Sequence changes in a minibinder against RuvC

The target was RuvC, the bacterial endonuclease that resolves Holliday junctions in DNA. The site was a mostly helical surface, with a hydrophobic patch bordered by charged side chains and loops.

Target sequence: MRILGIDPGTATLGYGLVENGKMLDYGVITTDKVNSEEDRLLSIFRGLEEIMHKYNPDEVAVEKLFFSKNIKTAITVSQARGVSLLVAAKHGKKVFGYTPLQVKQGIASSGTATKKDVQFMVKMILGLDKIPKPDDAADALAIAIVHCNYRSNNIALEL

Starting binder sequence: DEKELIKRLAKRMIKNFRKALKEYRELVKNGEYDEEDEKFAKDMEKFLDKMESSDDDDDELYNRRNFRRLYRGLVRIKNIIRRLRERLRNQ

Structure prediction before any mutation:
């Protein structure tokens, strides 16, 4: 089973592909902040379309917005998340959501784990020589790994 | 330092693994258990006993191989517990 993990954002969207416990690819989609909001969202859509075409993942795992003190960040994350859901639906893929707390608990065995702890765990779990960069891509791999863990038990959290 | 991260995160996993094994034991104490699950639980209890032993060097205990074994084992025991809890809800 091939899983696409997504860490949504409009300036930078992270993605990670995991299949059978192995890392296939990871990276980011970046947008130009001089462009309008709609053109930046279109860039995210097109980048995700390329990923869907290239890898044809079986399922998509996306981080849920659980809590944000910064309203602007919450809006931009939600917009990028909406585009991610749209692309997945267009390709007939089921989407599963995970909160930041679920990712921390699933990857680092603690809801209070730091981002550095999670990223180090991603390296160790996938058997990588170095922590994936940029950080958004490592976070997307973590989301994919958590989904793999839930799917092996057939207890998956659908949106 | 990578050695310190491995040790700290491994100790966190061991603590949570012990808690999960206690929960597993409570869920199966009055009923039937799957033989594969029980063999796994016993094997992991022995492995955790070794990891918590004062006899071995930290470098021999807190290596990448043991780290991955802790992680995989912890995922598996949690999945066993979820499956057992789902069965109890359906009864």

All structures, and the effect of every swap, were computed rather than measured. The binder had 91 residues, so every residue numbered above 100 belongs to the target. In the starting design, which served as the initial running best, binder helix 1 lay along D117, F120 and M121, while helix 3 met M124, I125 and N149.

Candidate 1 carried R8->K + L9->M + R12->Y + R18->Y. R8 and R12 had formed salt bridges with target D117, R12 had also held the A108 to S110 stretch, and L9 had rested against D117, F120 and M121. R18 had no steady partner. The candidate ranked lower. K8 kept its salt bridge and M9 added A108, but Y12 engaged only S110. Losing the arginine's contacts may have mattered, although no swap was isolated.

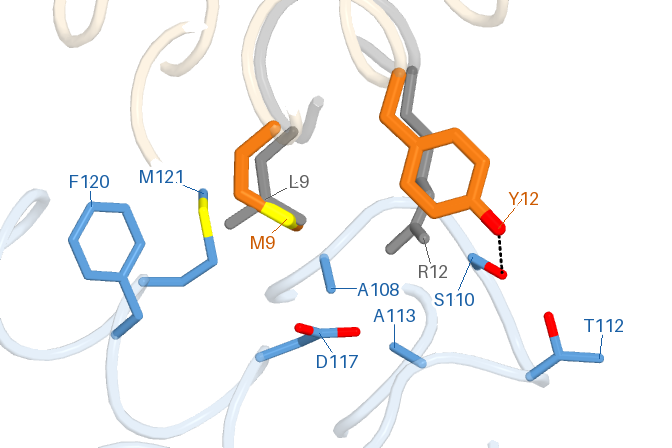
L9->M and R12->Y near target S110, D117, F120 and M121, with old side chains gray, new ones orange and target residues blue. These views use one predicted model apiece and draw its polar contacts as dashes; the text counts only contacts that most of the models share.

Candidate 2 combined E2->R + Y71->L. E2 had touched F120 and paired with target K123, while Y71 had lain against M121 and I125 and hydrogen-bonded to N149. This design ranked far lower and could not be placed reliably on the target. Plausibly, arginine repelled K123, and leucine lacked the reach and hydroxyl of tyrosine.

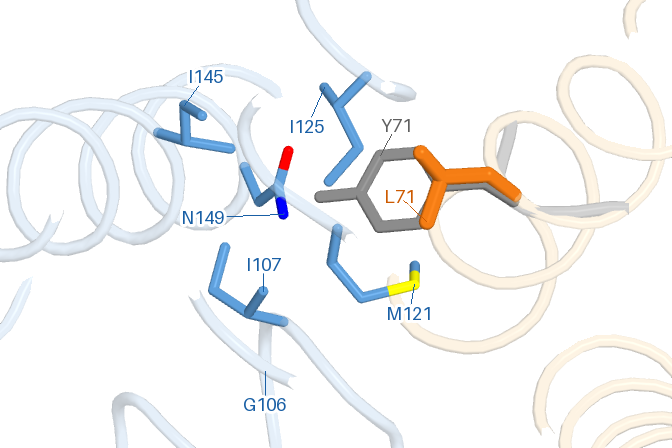
Y71->L, overlaid on the earlier design's pose, near target M121, I125 and N149.

Candidate 3, E2->R + R8->Q, replaced the salt-bridge partners of target K123 and D117. It was predicted to bind far more weakly. R2 set a positive charge beside K123, and Q8 made no lasting contact. Helix 1 had apparently traded two attractions for a repulsion, which new contacts from Y71 to G106 and I107 did not offset.

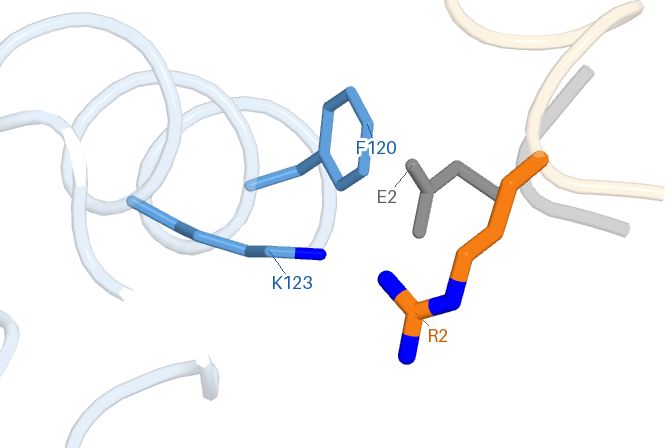
E2->R beside target F120 and K123.

Candidate 4 introduced E2->L + L9->E + N16->Y + L74->I. Besides E2's pairing with K123 and L9's packing, this involved N16, which had bonded to the S109 backbone, and L74, which had grazed S109. It ranked much worse. L2 hardly reached the target, Y16 touched S109 without the hydrogen bond, and I74 remained marginal. E9 lost M121 and sat near D117, probably a poor place for another negative charge.

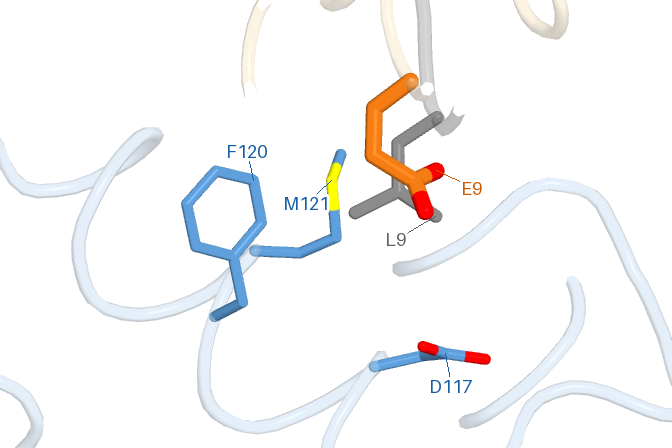
L9->E among target D117, F120 and M121.

Candidate 5 carried L5->I + L9->K + R68->S + N79->T. L5 and L9 had shared F120, R68 had bonded to the M124 backbone, and N79 had brushed N149, S152 and N153. Predicted binding was far weaker. I5 kept F120 and T79 bonded to N153, but S68 lost contact. K9 paired with D117 and left M121, while R8 lost its own bridge to D117. The new salt bridge thus seemed merely to replace an existing one, at the cost of packing.

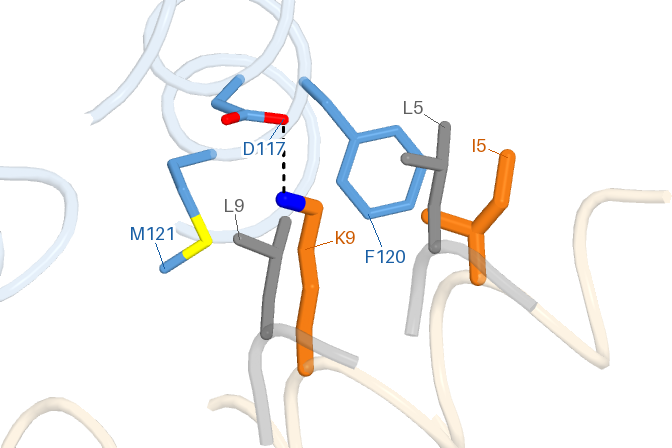
L9->K and L5->I with target D117, F120 and M121.

In candidate 6, L9->Y + V75->Y, tyrosines replaced the leucine facing D117, F120 and M121 and the valine touching N149. The design ranked far lower. Both tyrosines kept those partners, and Y9 added a hydrogen bond to D117, but I6 lost F120, R8 lost D117 and R12 lost S109. The large rings may have pushed their neighbors off the target.

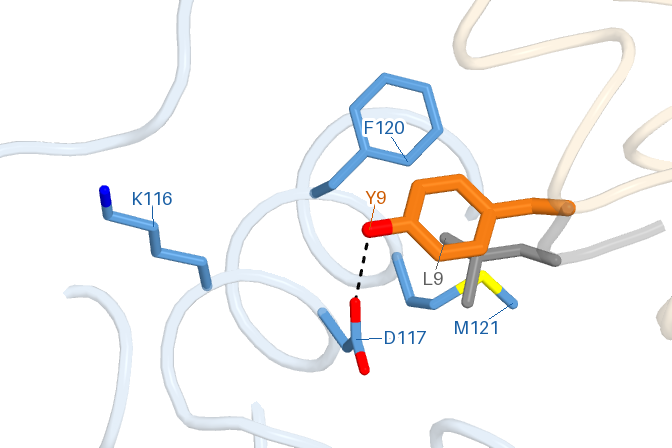
L9->Y near target K116, D117, F120 and M121.

Candidate 7 comprised L5->M + R8->K + R12->V + R65->K. L5 had touched F120, R8 and R12 had shared D117, and R65 had no regular contact. It ranked about the same, so the starting design remained the running best. M5 and K8 preserved the old contacts, whereas V12 only skimmed A108 and S109. R12's contacts therefore looked dispensable, making their loss an unlikely sole explanation for candidate 1.

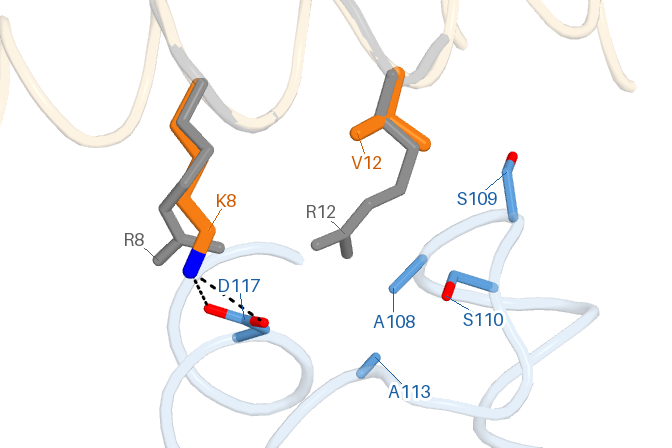
R12->V and R8->K near target A108, S109, S110 and D117.

Candidate 8 carried R8->K + L9->H + R72->F + L84->S. R8 had paired with D117 and L9 had met D117, F120 and M121, while neither R72 nor L84 had consistently touched the target. It was predicted to bind better and became the running best, with all four swaps carried forward. K8 and H9 kept their predecessors' partners, S84 stayed out of contact, and F72 reached I125. F67 also gained F120, and R68 and Y71 bonded to the backbones of I125 and G106, although I6 and R12 lost some packing. The added hydrophobic contact at I125 was a plausible cause, but its share could not be separated.

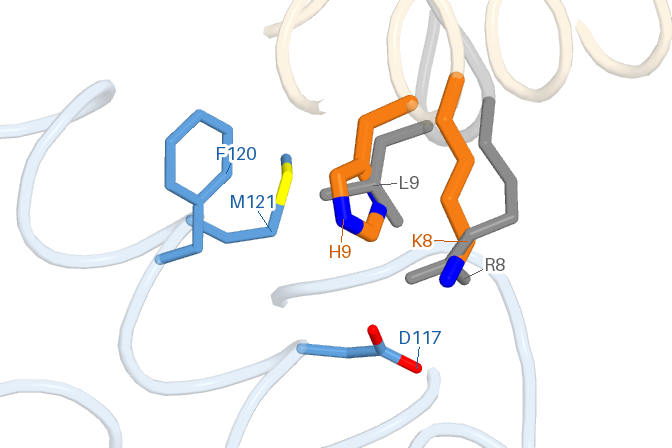
L9->H and R8->K with target D117, F120 and M121.

Candidate 9 introduced H9->Q + F67->Q + R68->S + R82->P. H9 and F67 had together covered F120, M121 and M124, R68 had bonded to the I125 backbone, and R82 had touched I155. It ranked far below the running best, and no dependable binding arrangement emerged. Polar glutamines probably covered the hydrophobic patch poorly, and proline may have disturbed helix 3.

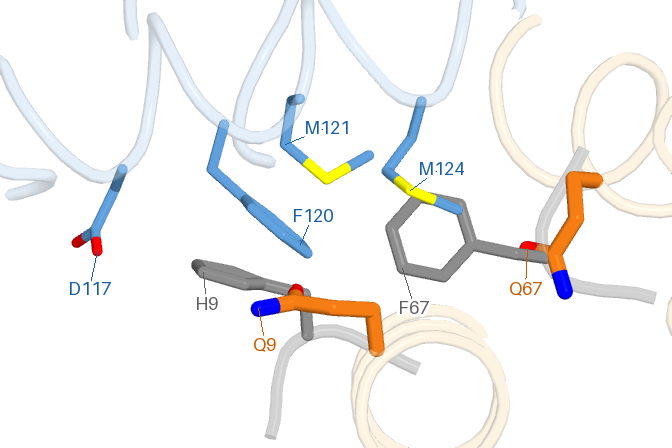
H9->Q and F67->Q with target D117, F120, M121 and M124.

Candidate 10, R12->V + R68->I, replaced two arginines that had bonded to the target backbone at A108 and I125. Its rank was essentially unchanged, and neither swap was kept. V12 lay against S109, I68 only grazed M124 and I125, and R82 gained Y150. Neither hydrogen bond appeared essential. F72 also lost I125, a caution against crediting that contact alone for candidate 8.

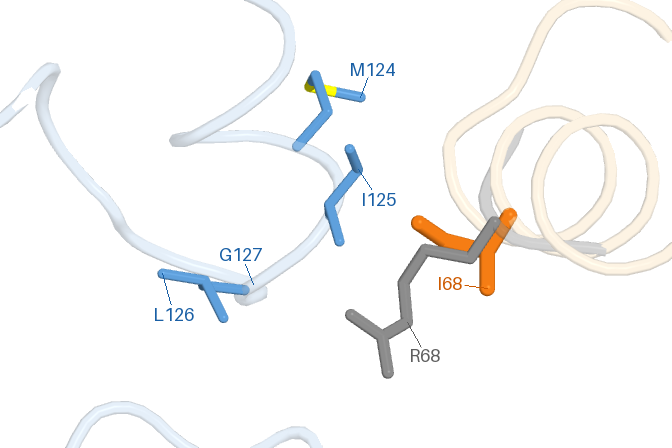
R68->I beside target M124, I125, L126 and G127.

Candidate 11 combined L5->F + R64->Y + F72->L + V75->K. The old residues had touched F120, M124, I125 and N149, respectively, and R64 had also bonded to the L128 backbone. It was predicted to bind much worse. Its position on the target was too uncertain for contacts to explain the drop.

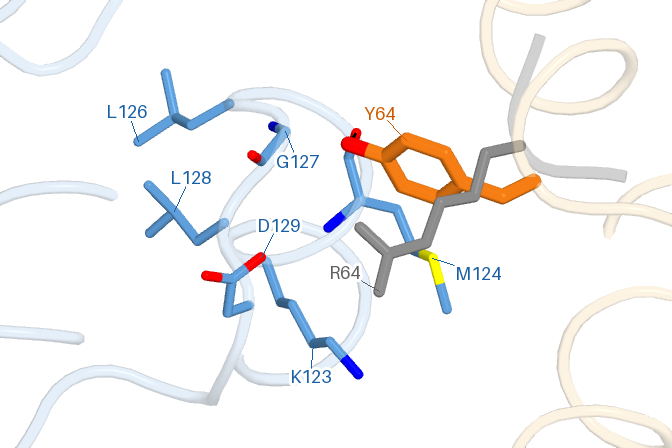
R64->Y near target K123, M124, L128 and D129.

Candidate 12, L5->Y + V75->T, changed two aliphatic residues that had rested on F120 and N149. It ranked far lower. Y5 kept F120 and added D117, and T75 still met N149, so the local contacts offered little explanation. Further along helix 1, R12 lost its bond to A108 and M13 lost M121, suggesting that the helix had shifted, perhaps to accommodate the ring.

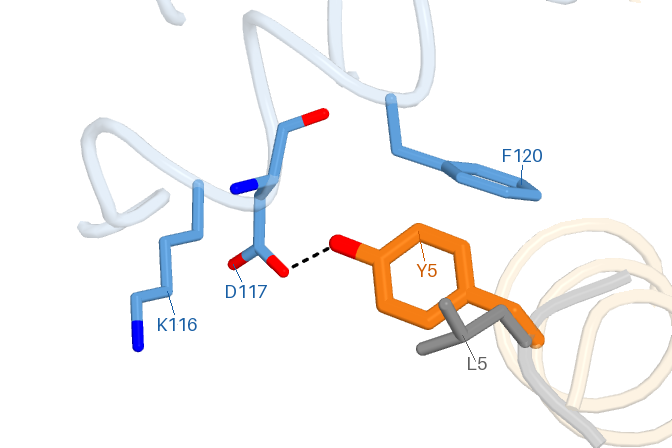
L5->Y with target K116, D117 and F120.

Candidate 13 carried R64->I + F67->Y. R64 had touched M124 and bonded to the L128 backbone despite lying near the positive K123, and F67 had contacted F120, M121 and M124. The design was predicted to bind far more weakly. I64 met M124 and G127 without the hydrogen bond, Y67 lost F120, and the R12 bond to A108 and M13 contact with M121 again disappeared. The lost bonds, or a hydroxyl in a hydrophobic spot, may have outweighed any relief of charge repulsion.

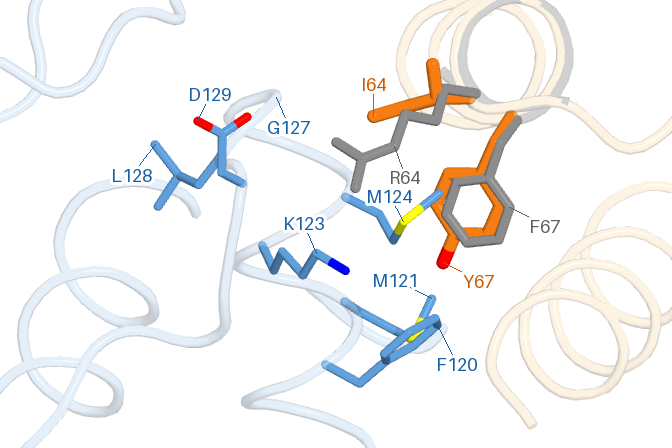
R64->I and F67->Y near target F120, M121, K123, M124 and L128.

Candidate 14 carried M13->V + F67->L. Both old residues had touched M121, and F67 had also reached F120 and M124. It ranked higher, and both swaps joined the running best. L67 kept M121 and M124, while V13 only brushed S109. Elsewhere, I6 regained F120, and R12 recovered S110 and its salt bridge to D117. Smaller nonpolar side chains may have let helix 1 settle more favorably, though neither swap was tested alone.

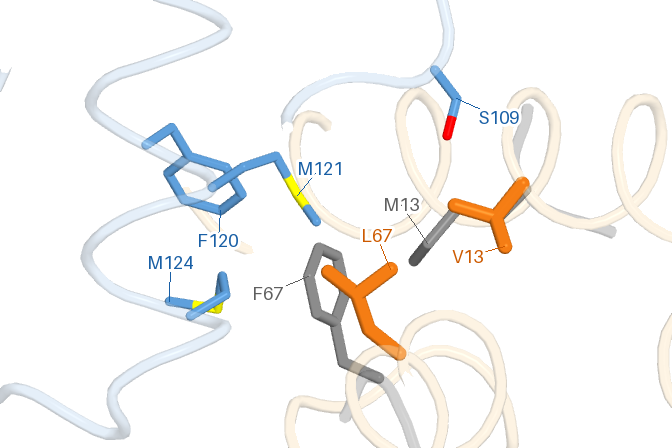
F67->L and M13->V with target S109, F120, M121 and M124.

Candidate 15, L5->M + I14->M, changed one residue that had touched F120 and one without a steady target partner. It ranked about level with the running best and was not retained. M5 still met F120, and M14 remained outside the interface. As in candidate 7, flexible methionine seemed an adequate substitute for L5.

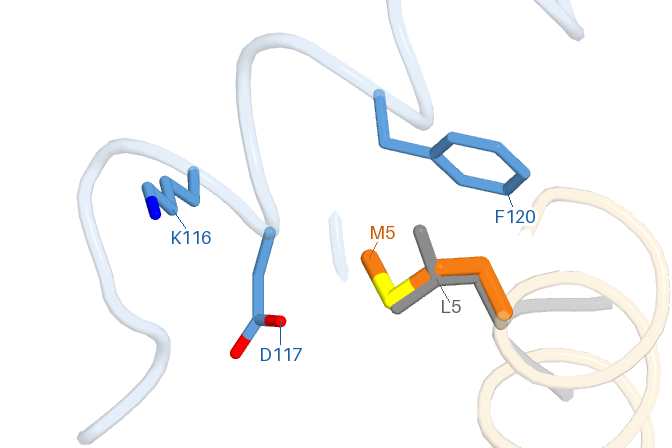
L5->M beside target K116, D117 and F120.

Candidate 16 introduced E2->K + R64->Y + Y71->L + N79->S. E2 had paired with K123, and R64 and N79 had bonded to the backbones of L128 and N149. Y71 had nestled against I107, M121 and I125 while bonding to G106 and N149. The candidate ranked far worse and yielded no trustworthy model of the complex. As in candidate 2, charge reversal at position 2 and removal of the tyrosine were likely contributors.

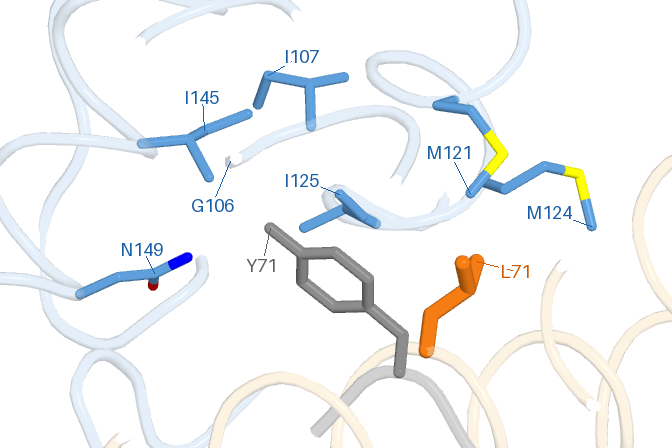
Y71->L among target G106, I107, M121, I125 and N149.

The best design overall was candidate 14, which differed from the start by R8->K + L9->H + M13->V + F67->L + R72->F + L84->S. It was predicted to bind more tightly than the starting design, and its interface was modelled with confidence.

Final binder sequence: DEKELIKKHAKRVIKNFRKALKEYRELVKNGEYDEEDEKFAKDMEKFLDKMESSDDDDDELYNRRNLRRLYFGLVRIKNIIRRSRERLRNQ

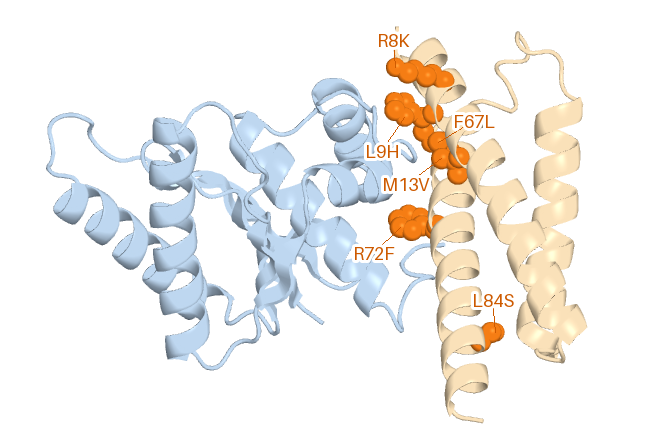
The final complex, with the target pale blue, the binder pale orange and side chains that differ from the start as orange spheres.

Overall, the predictions favored covering target F120, M121, M124 and I125 with closely fitting, mostly nonpolar side chains, flanked by complementary charges. On binder helix 1, this meant glutamate at position 2 for K123, leucine or methionine at 5 and isoleucine at 6 for F120, and lysine or arginine at 8 for D117. Histidine or leucine at 9 spanned D117, F120 and M121. On helix 3, they favored arginine at 64 for the L128 backbone, leucine at 67 (together with valine at 13 on helix 1), tyrosine at 71 for both packing and hydrogen bonds, phenylalanine at 72 near I125, and valine at 75 against N149. Positions 12 and 68 tolerated valine and isoleucine.

The predictions disfavored designs with a positive charge at position 2, an aromatic ring at 5, glutamate, lysine or tyrosine at 9, a polar group at 67, or replacements for R64, Y71 or V75. Every candidate combined several swaps, so these preferences remain inferences about individual positions.